Side chain replacements in a minibinder against an Enterobacterales toxin

The target is a toxin from Enterobacterales, possibly a single domain of it: MKLTPLAQEDMESIYLYGLLNFGEEAAERYLSKLENTFSTIAQYRVGTERHEIGRGIYSLPVSSHVIFFLYEVDTVIIVRILHQSQDAVRHLRWI

The starting design is a minibinder of 67 residues: MAIFLGSSSAEEELEIILEIIRELRKYFGLDKGEFDPTPSWFRALRDKLKLAIEIYKELRKAAKKKQ

Predicted structure:
Amino acid sequence: MKLTPLAQEDMESIYLYGLLNFGEEAAERYLSKLENTFSTIAQYRVGTERHEIGRGIYSLPVSSHVIFFLYEVDTVIIVRILHQSQDAVRHLRWI
Amino acid sequence: MAIFLGSSSAEEELEIILEIIRELRKYFGLDKGEFDPTPSWFRALRDKLKLAIEIYKELRKAAKKKQ
């Protein structure tokens, strides 16, 4: 499994937001939830195919965010992790 | 968008810390490629983010003590 550079920035932003606004314990709980969700995506074929966003894009909600990813032949690529209020089409059109 | 950026000090703080992280990655040549999110990668992420916050706090202290 691999994260794109933008997905890494998404995770950094999510953790920092939690740490600055809700404290370390809350930020750690949320990051652990994301980590567990990545393991599920890596081990099982999950999520909803999102043809309207792009060919081969899948989505899986986690709390207030949605993970967008691709199933490659040998790996899974985490493309973005967007808040549910964000416009997925705008942020993912580049892919 | 501009209104959004001007309305929150916590959001401004987050953007500054993210910019510190981006500059550190560029300086060390770590701003390329894809990342494998192993348990050790998640630990390193936490450590880097906490360090970036400490750097930001020190920069704020220095700016406040300006002579």

The site takes in the target's opening strand-like loop, M1 to T4, a helical stretch from P5 to L20, and more helical surface from E24 to F38, with I77 nearby. It mixes hydrophobic side chains with glutamates. The binder meets it with helix 2, helix 3 and the loop between them.

Every outcome here is judged from predicted structures, so both structures and outcomes are computed rather than measured. Each step is compared with the working design, the best variant so far. Replacements are always in the binder.

The first step is L49V, in helix 3, where the leucine rests against the target's E12 and Y15. It is computed to be strongly favorable and becomes the working design. Valine keeps both neighbors and adds target L16, while binder I21 and K48 reach target E12 and binder L45 reaches target M11. The shorter side chain probably lets the helices settle closer.

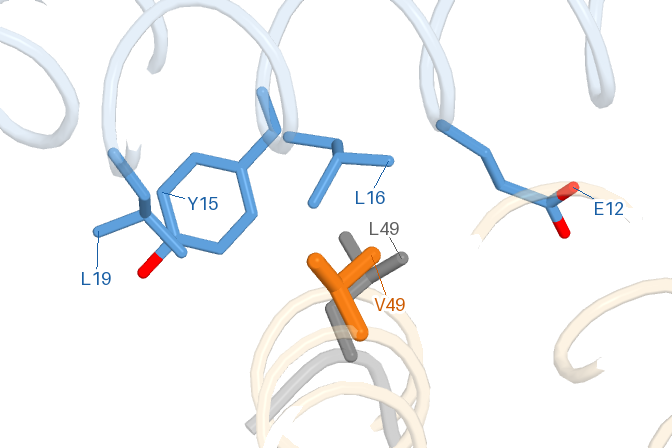
L49V beside target E12, Y15, L16 and L19, with the old side chain gray, the new one orange and target residues blue. Each close-up shows one of several predicted models, with close polar atoms joined by dashes; only those that persist from model to model count as bonds in the text.

Next come F35V and D36E, in the loop. F35 makes a backbone hydrogen bond with target L3 and leans on target Q8, while D36 grazes target M1 and K2. The pair is computed to be favorable and is carried forward. Those contacts persist, binder G33 gains a backbone hydrogen bond to target Q8, and binder E34 meets target L3 and I77. Less bulk may help the loop lie flat, though neither replacement is tested alone.

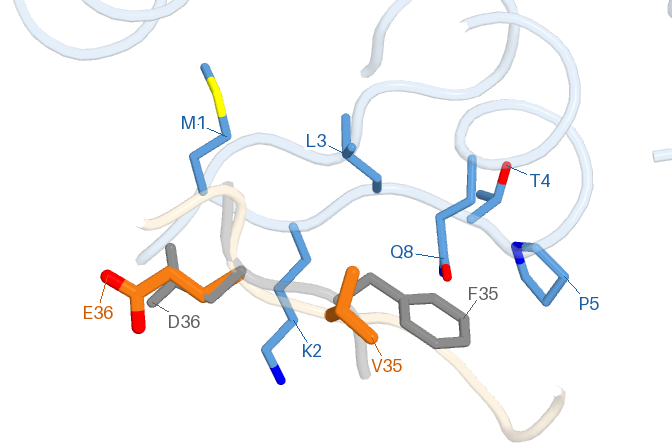
F35V and D36E with target M1 to P5 and Q8.

I53V shortens a helix 3 residue that touches the target's L16 and L19. The computed effect is neutral, so isoleucine stays. Valine only brushes L16, which suggests these contacts contribute little.

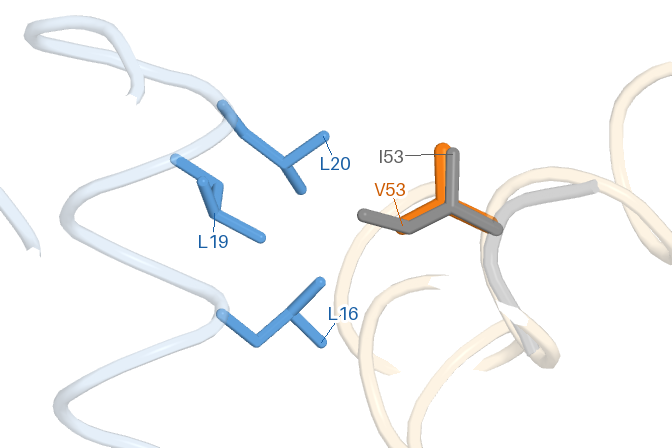
I53V with target L16, L19 and L20.

G33I and V35W enlarge loop residues whose backbones bond to target Q8 and L3, respectively. Together they are computed to be unfavorable and are dropped. Both hydrogen bonds survive, but binder E34 loses target I77. Extra bulk at either position may nudge the loop out of place.

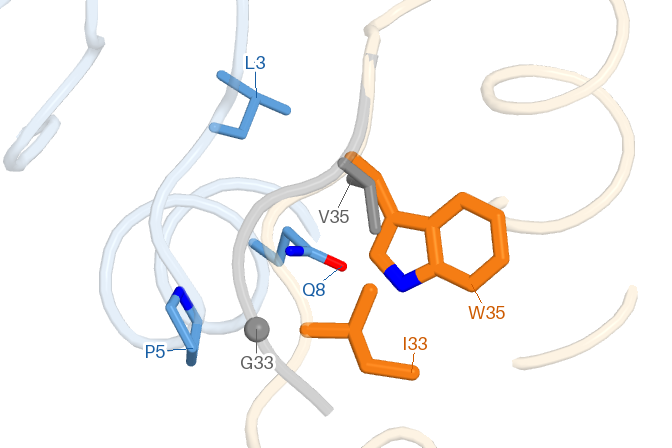
G33I and V35W with target L3, P5 and Q8.

In helix 2, R25H replaces an arginine that forms salt bridges with the target's E9 and E12. This step is computed to be neutral and is not kept. Histidine hydrogen bonds to E12, so one polar partner may be enough here.

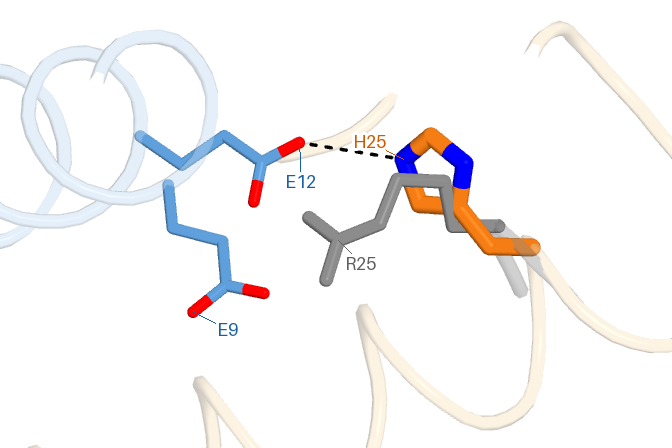
R25H with target E9 and E12.

W41I and R46F both alter helix 3. W41 nestles among target L3, Q8 and M11, while R46 lies along target Y15 and L31 and pairs with target E28. The combination is computed to be strongly unfavorable. Isoleucine finds no lasting contact, phenylalanine sits among target M11, E12, Y15 and L31 without the salt bridge, and the binder shifts. Losing the large ring, the charge or both could be responsible.

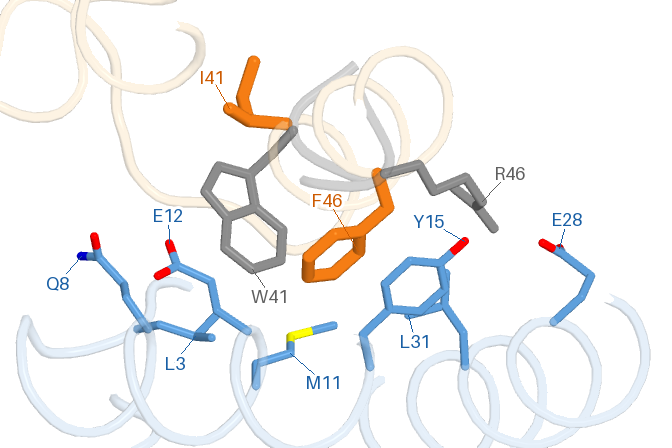
W41I and R46F with target L3, Q8, M11, E12, Y15, E28 and L31.

The next step combines G6A, at a helix 1 position with no regular target contact, and V49P, where valine meets target E12, Y15 and L16. It is computed to be strongly unfavorable, and the binder can no longer be placed reliably. Proline, which cannot donate a backbone hydrogen bond, probably disrupts helix 3, although G6A cannot be cleared.

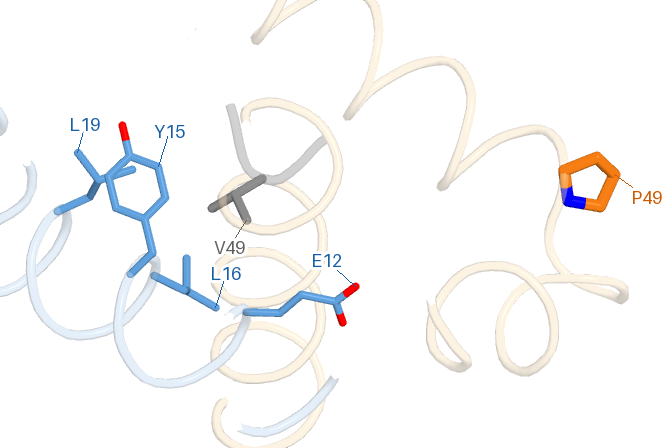
V49P laid onto the earlier design's pose, with target E12, Y15, L16 and L19.

E34D trims a loop residue lying against target K2, L3 and I77. The change is computed to be neutral, and glutamate remains. Aspartate keeps K2 and L3 but falls short of I77, so that contact alone seems to matter little.

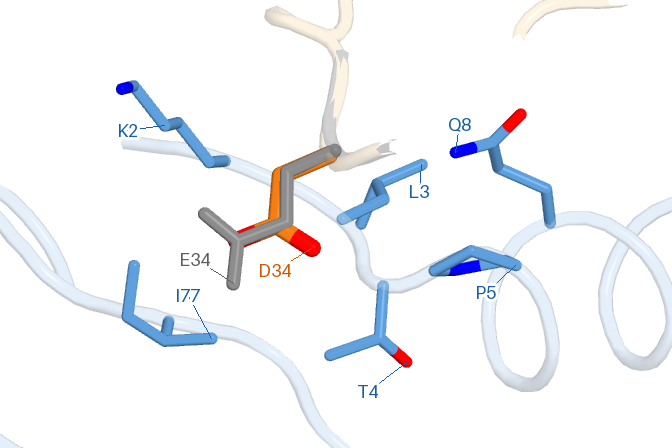
E34D with target K2 to P5, Q8 and I77.

K48S removes a helix 3 lysine that forms a salt bridge with target E12. The computed outcome is neutral, leaving the working design unchanged. Serine makes no consistent contact, but binder R25 also pairs with E12 and may make the lysine redundant.

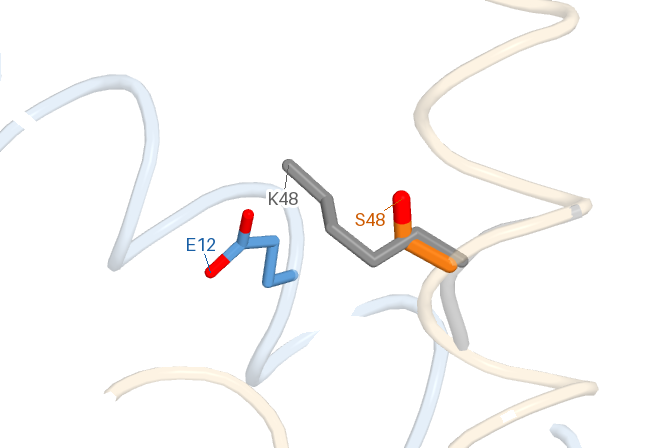
K48S with target E12.

W41P replaces the tryptophan set against target L3, Q8 and M11. On its own, it is computed to be strongly unfavorable. Proline merely skims target E35, and the binder's loop loses the G33 bond to target Q8 and the E34 contacts with target K2 and L3. Taken with the isoleucine variant, this suggests that the large ring both fills the site and braces the loop, though proline may also strain the helix.

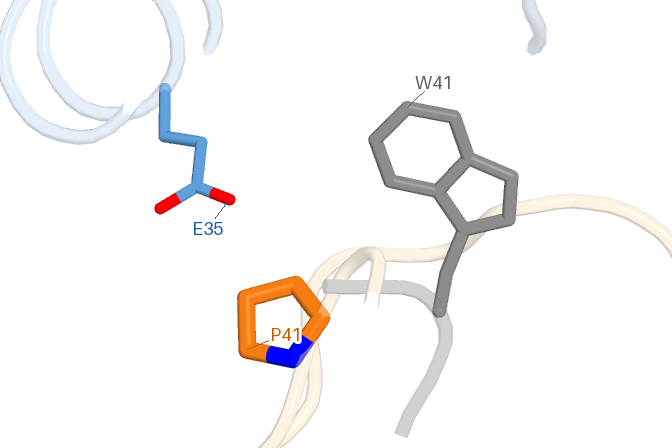
W41P with target E35, the old binder laid onto the new pose.

L14F and R25K arrive together in helix 2. L14 touches target L16 and Y17, and R25 bridges to target E9 and E12. This pair is computed to be favorable and joins the working design. Phenylalanine extends to target S13 as well, lysine keeps only the E12 bridge, and binder V35 now also rests on target L3. The broader ring is a plausible cause, but the lysine may share the credit.

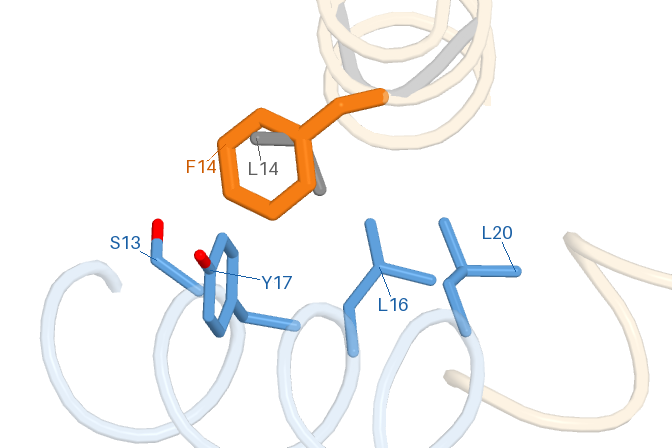
L14F with target S13, L16, Y17 and L20.

One helical turn along, I17M changes a residue facing target L16 and L20. It is computed to be neutral and is set aside. Methionine reaches the same leucines, which apparently accept either hydrophobic shape.

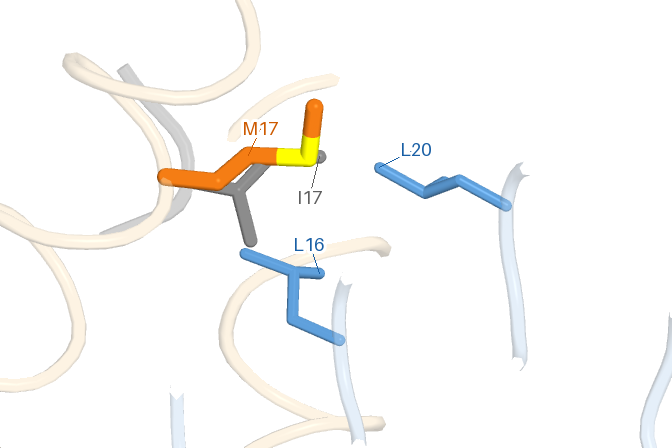
I17M with target L16 and L20.

F42S and V49P fall in helix 3, where F42 contacts target M11, L31, E35 and F38, and V49 contacts target E12, Y15 and L16. The result is computed to be strongly unfavorable, with no dependable arrangement of the complex. Serine gives up a broad hydrophobic surface, but the earlier V49P variant fares similarly, so the cost of F42S itself is unknown.

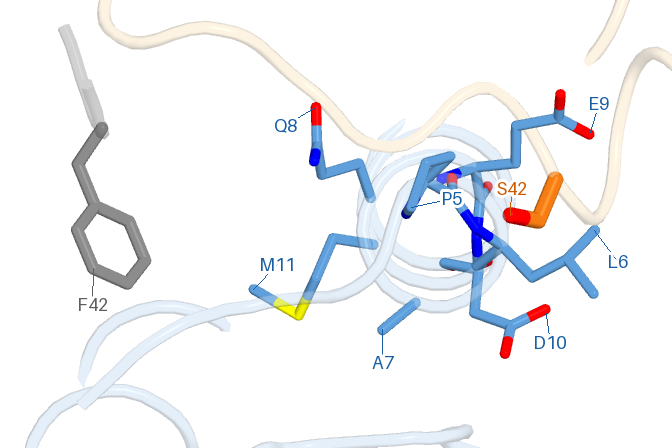
F42S laid onto the earlier design's pose, with target P5 to M11.

R22K changes a helix 2 arginine that just reaches target E9, and F42W enlarges the ring beside target M11, L31, E35 and F38. Jointly they are computed to be neutral, and neither is kept. Lysine has no stable partner, while tryptophan loses L31 and holds the rest. This patch seems able to accommodate another aromatic side chain.

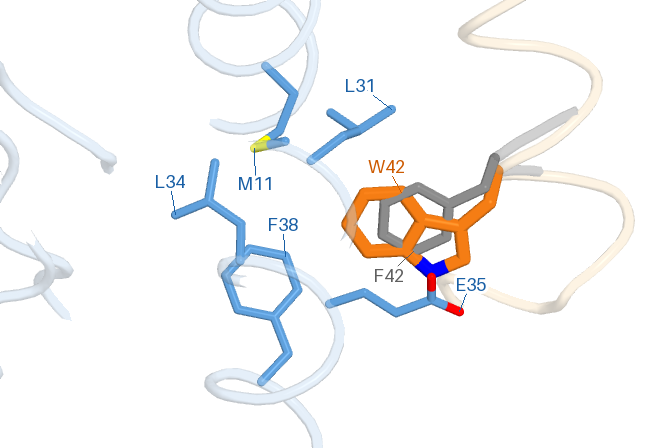
F42W with target M11, L31, L34, E35 and F38.

I53V now returns on the updated working design, where isoleucine still touches target L16 and L19. Again the step is computed to be neutral and is not adopted. Valine retains only a glancing contact with L16, consistent with a minor role for this position.

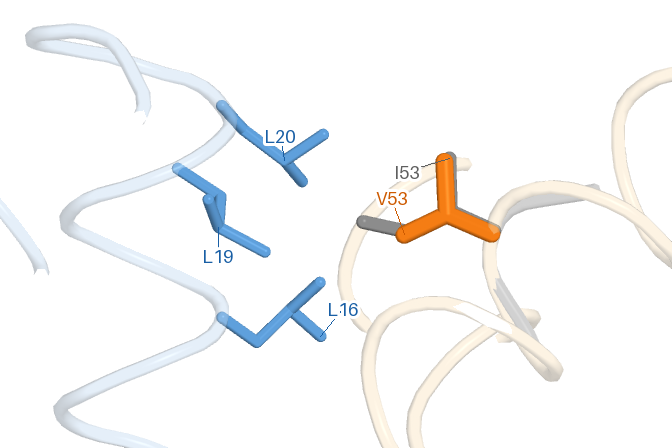
I53V with target L16, L19 and L20.

L18I and L45I move the branch point of two leucines. Binder L18 lies against target S13 and L16, and binder L45 against target M11, E12 and L31. Their computed effect is neutral, so both leucines stay. The isoleucines keep these contacts apart from L31, probably because their size and hydrophobicity are so similar.

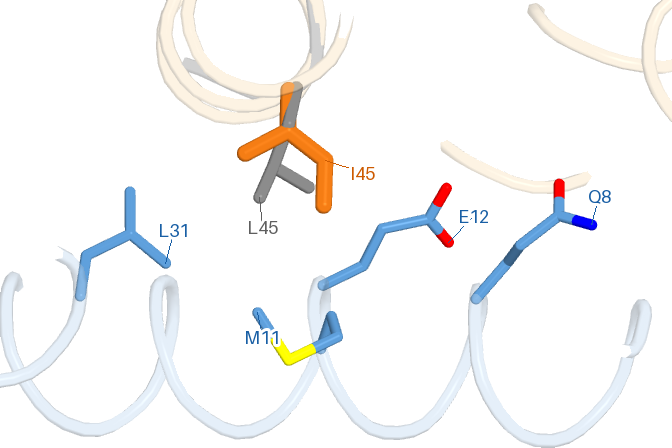
L45I with target Q8, M11, E12 and L31.

L18R and E34R add positive charge where L18 meets target S13 and L16 and where E34 now meets target K2 and L3. The step is computed to be neutral and is left behind. R18 hydrogen bonds to S13 but gives up L16, while R34 adds target I77 and a salt bridge with target E72. Gains and losses may cancel, or each may be small.

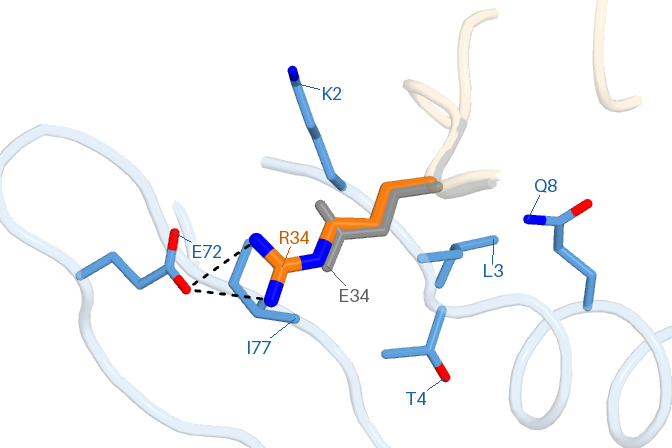
E34R with target K2, L3, T4, Q8, E72 and I77.

F14V and I53L act on either side of target L16. F14 also covers target S13 and Y17, and I53 also touches target L19. The pair is computed to be unfavorable. V14 makes only faint contact with target L16 and L20, and L53 moves onto L20, which binder I17 loses. Since position 53 tolerates valine, the missing ring is the likelier cause, though leucine there is not tested separately.

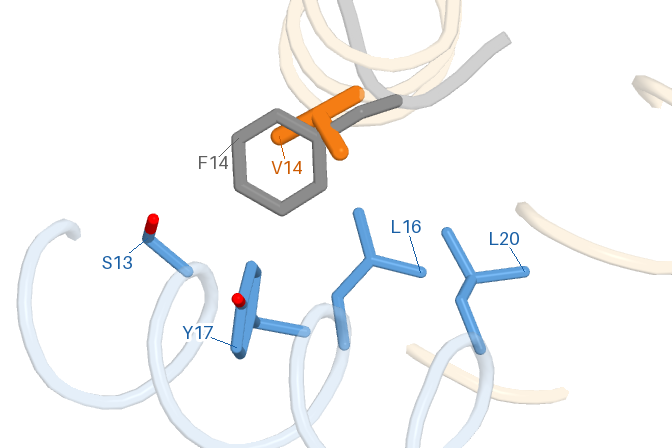
F14V with target S13, L16, Y17 and L20.

E36K reverses the charge of a loop residue at the fringe of target M1. It is computed to be neutral, and glutamate is retained. Lysine is just as marginal, so charge here probably has little bearing on the interface.

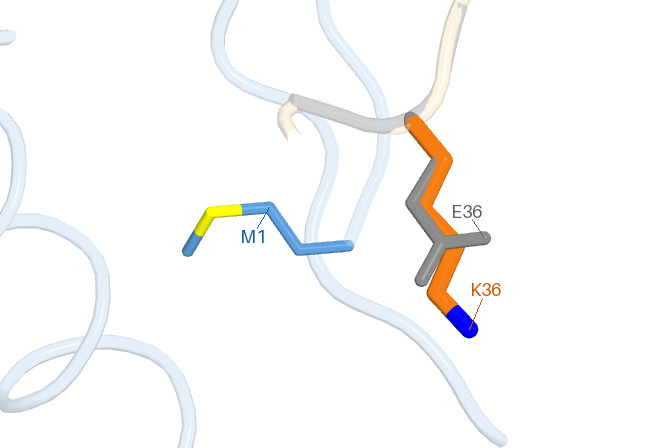
E36K with target M1.

The best design of the series carries L14F, R25K, F35V, D36E and L49V. It is computed to be far more favorable than the start, with a confidently predicted interface.

Its sequence is: MAIFLGSSSAEEEFEIILEIIRELKKYFGLDKGEVEPTPSWFRALRDKVKLAIEIYKELRKAAKKKQ

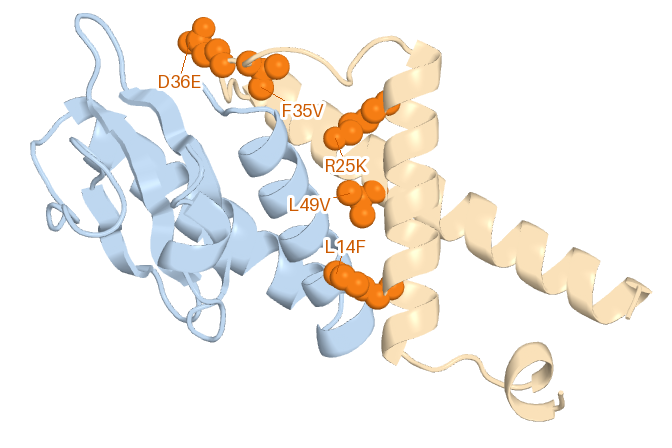
The whole final complex, with the target pale blue, the binder pale orange and side chains that differ from the start as orange spheres.

The predictions favor a binder whose intact helix 3 presents a well-fitted hydrophobic face. That means tryptophan at 41 against target L3, Q8 and M11, an aromatic ring at 42 near target F38, an aliphatic side chain at 45, and a compact valine at 49 against target E12, Y15 and L16. On helix 2, they favor phenylalanine at 14, seen together with lysine at 25 beside target E12, and a hydrophobic residue at 17. The loop does best with glycine at 33 and valine at 35, their backbones bonded to target Q8 and L3.

Binder positions 18, 22, 34, 36, 48 and 53 each tolerate some change, and extra salt bridges bring no clear predicted benefit. The predictions argue against proline at 41 or 49, added bulk at 33 and 35 together, shrinking the ring at 14 alongside I53L, and giving up W41, whether alone or with the R46 salt bridge to target E28.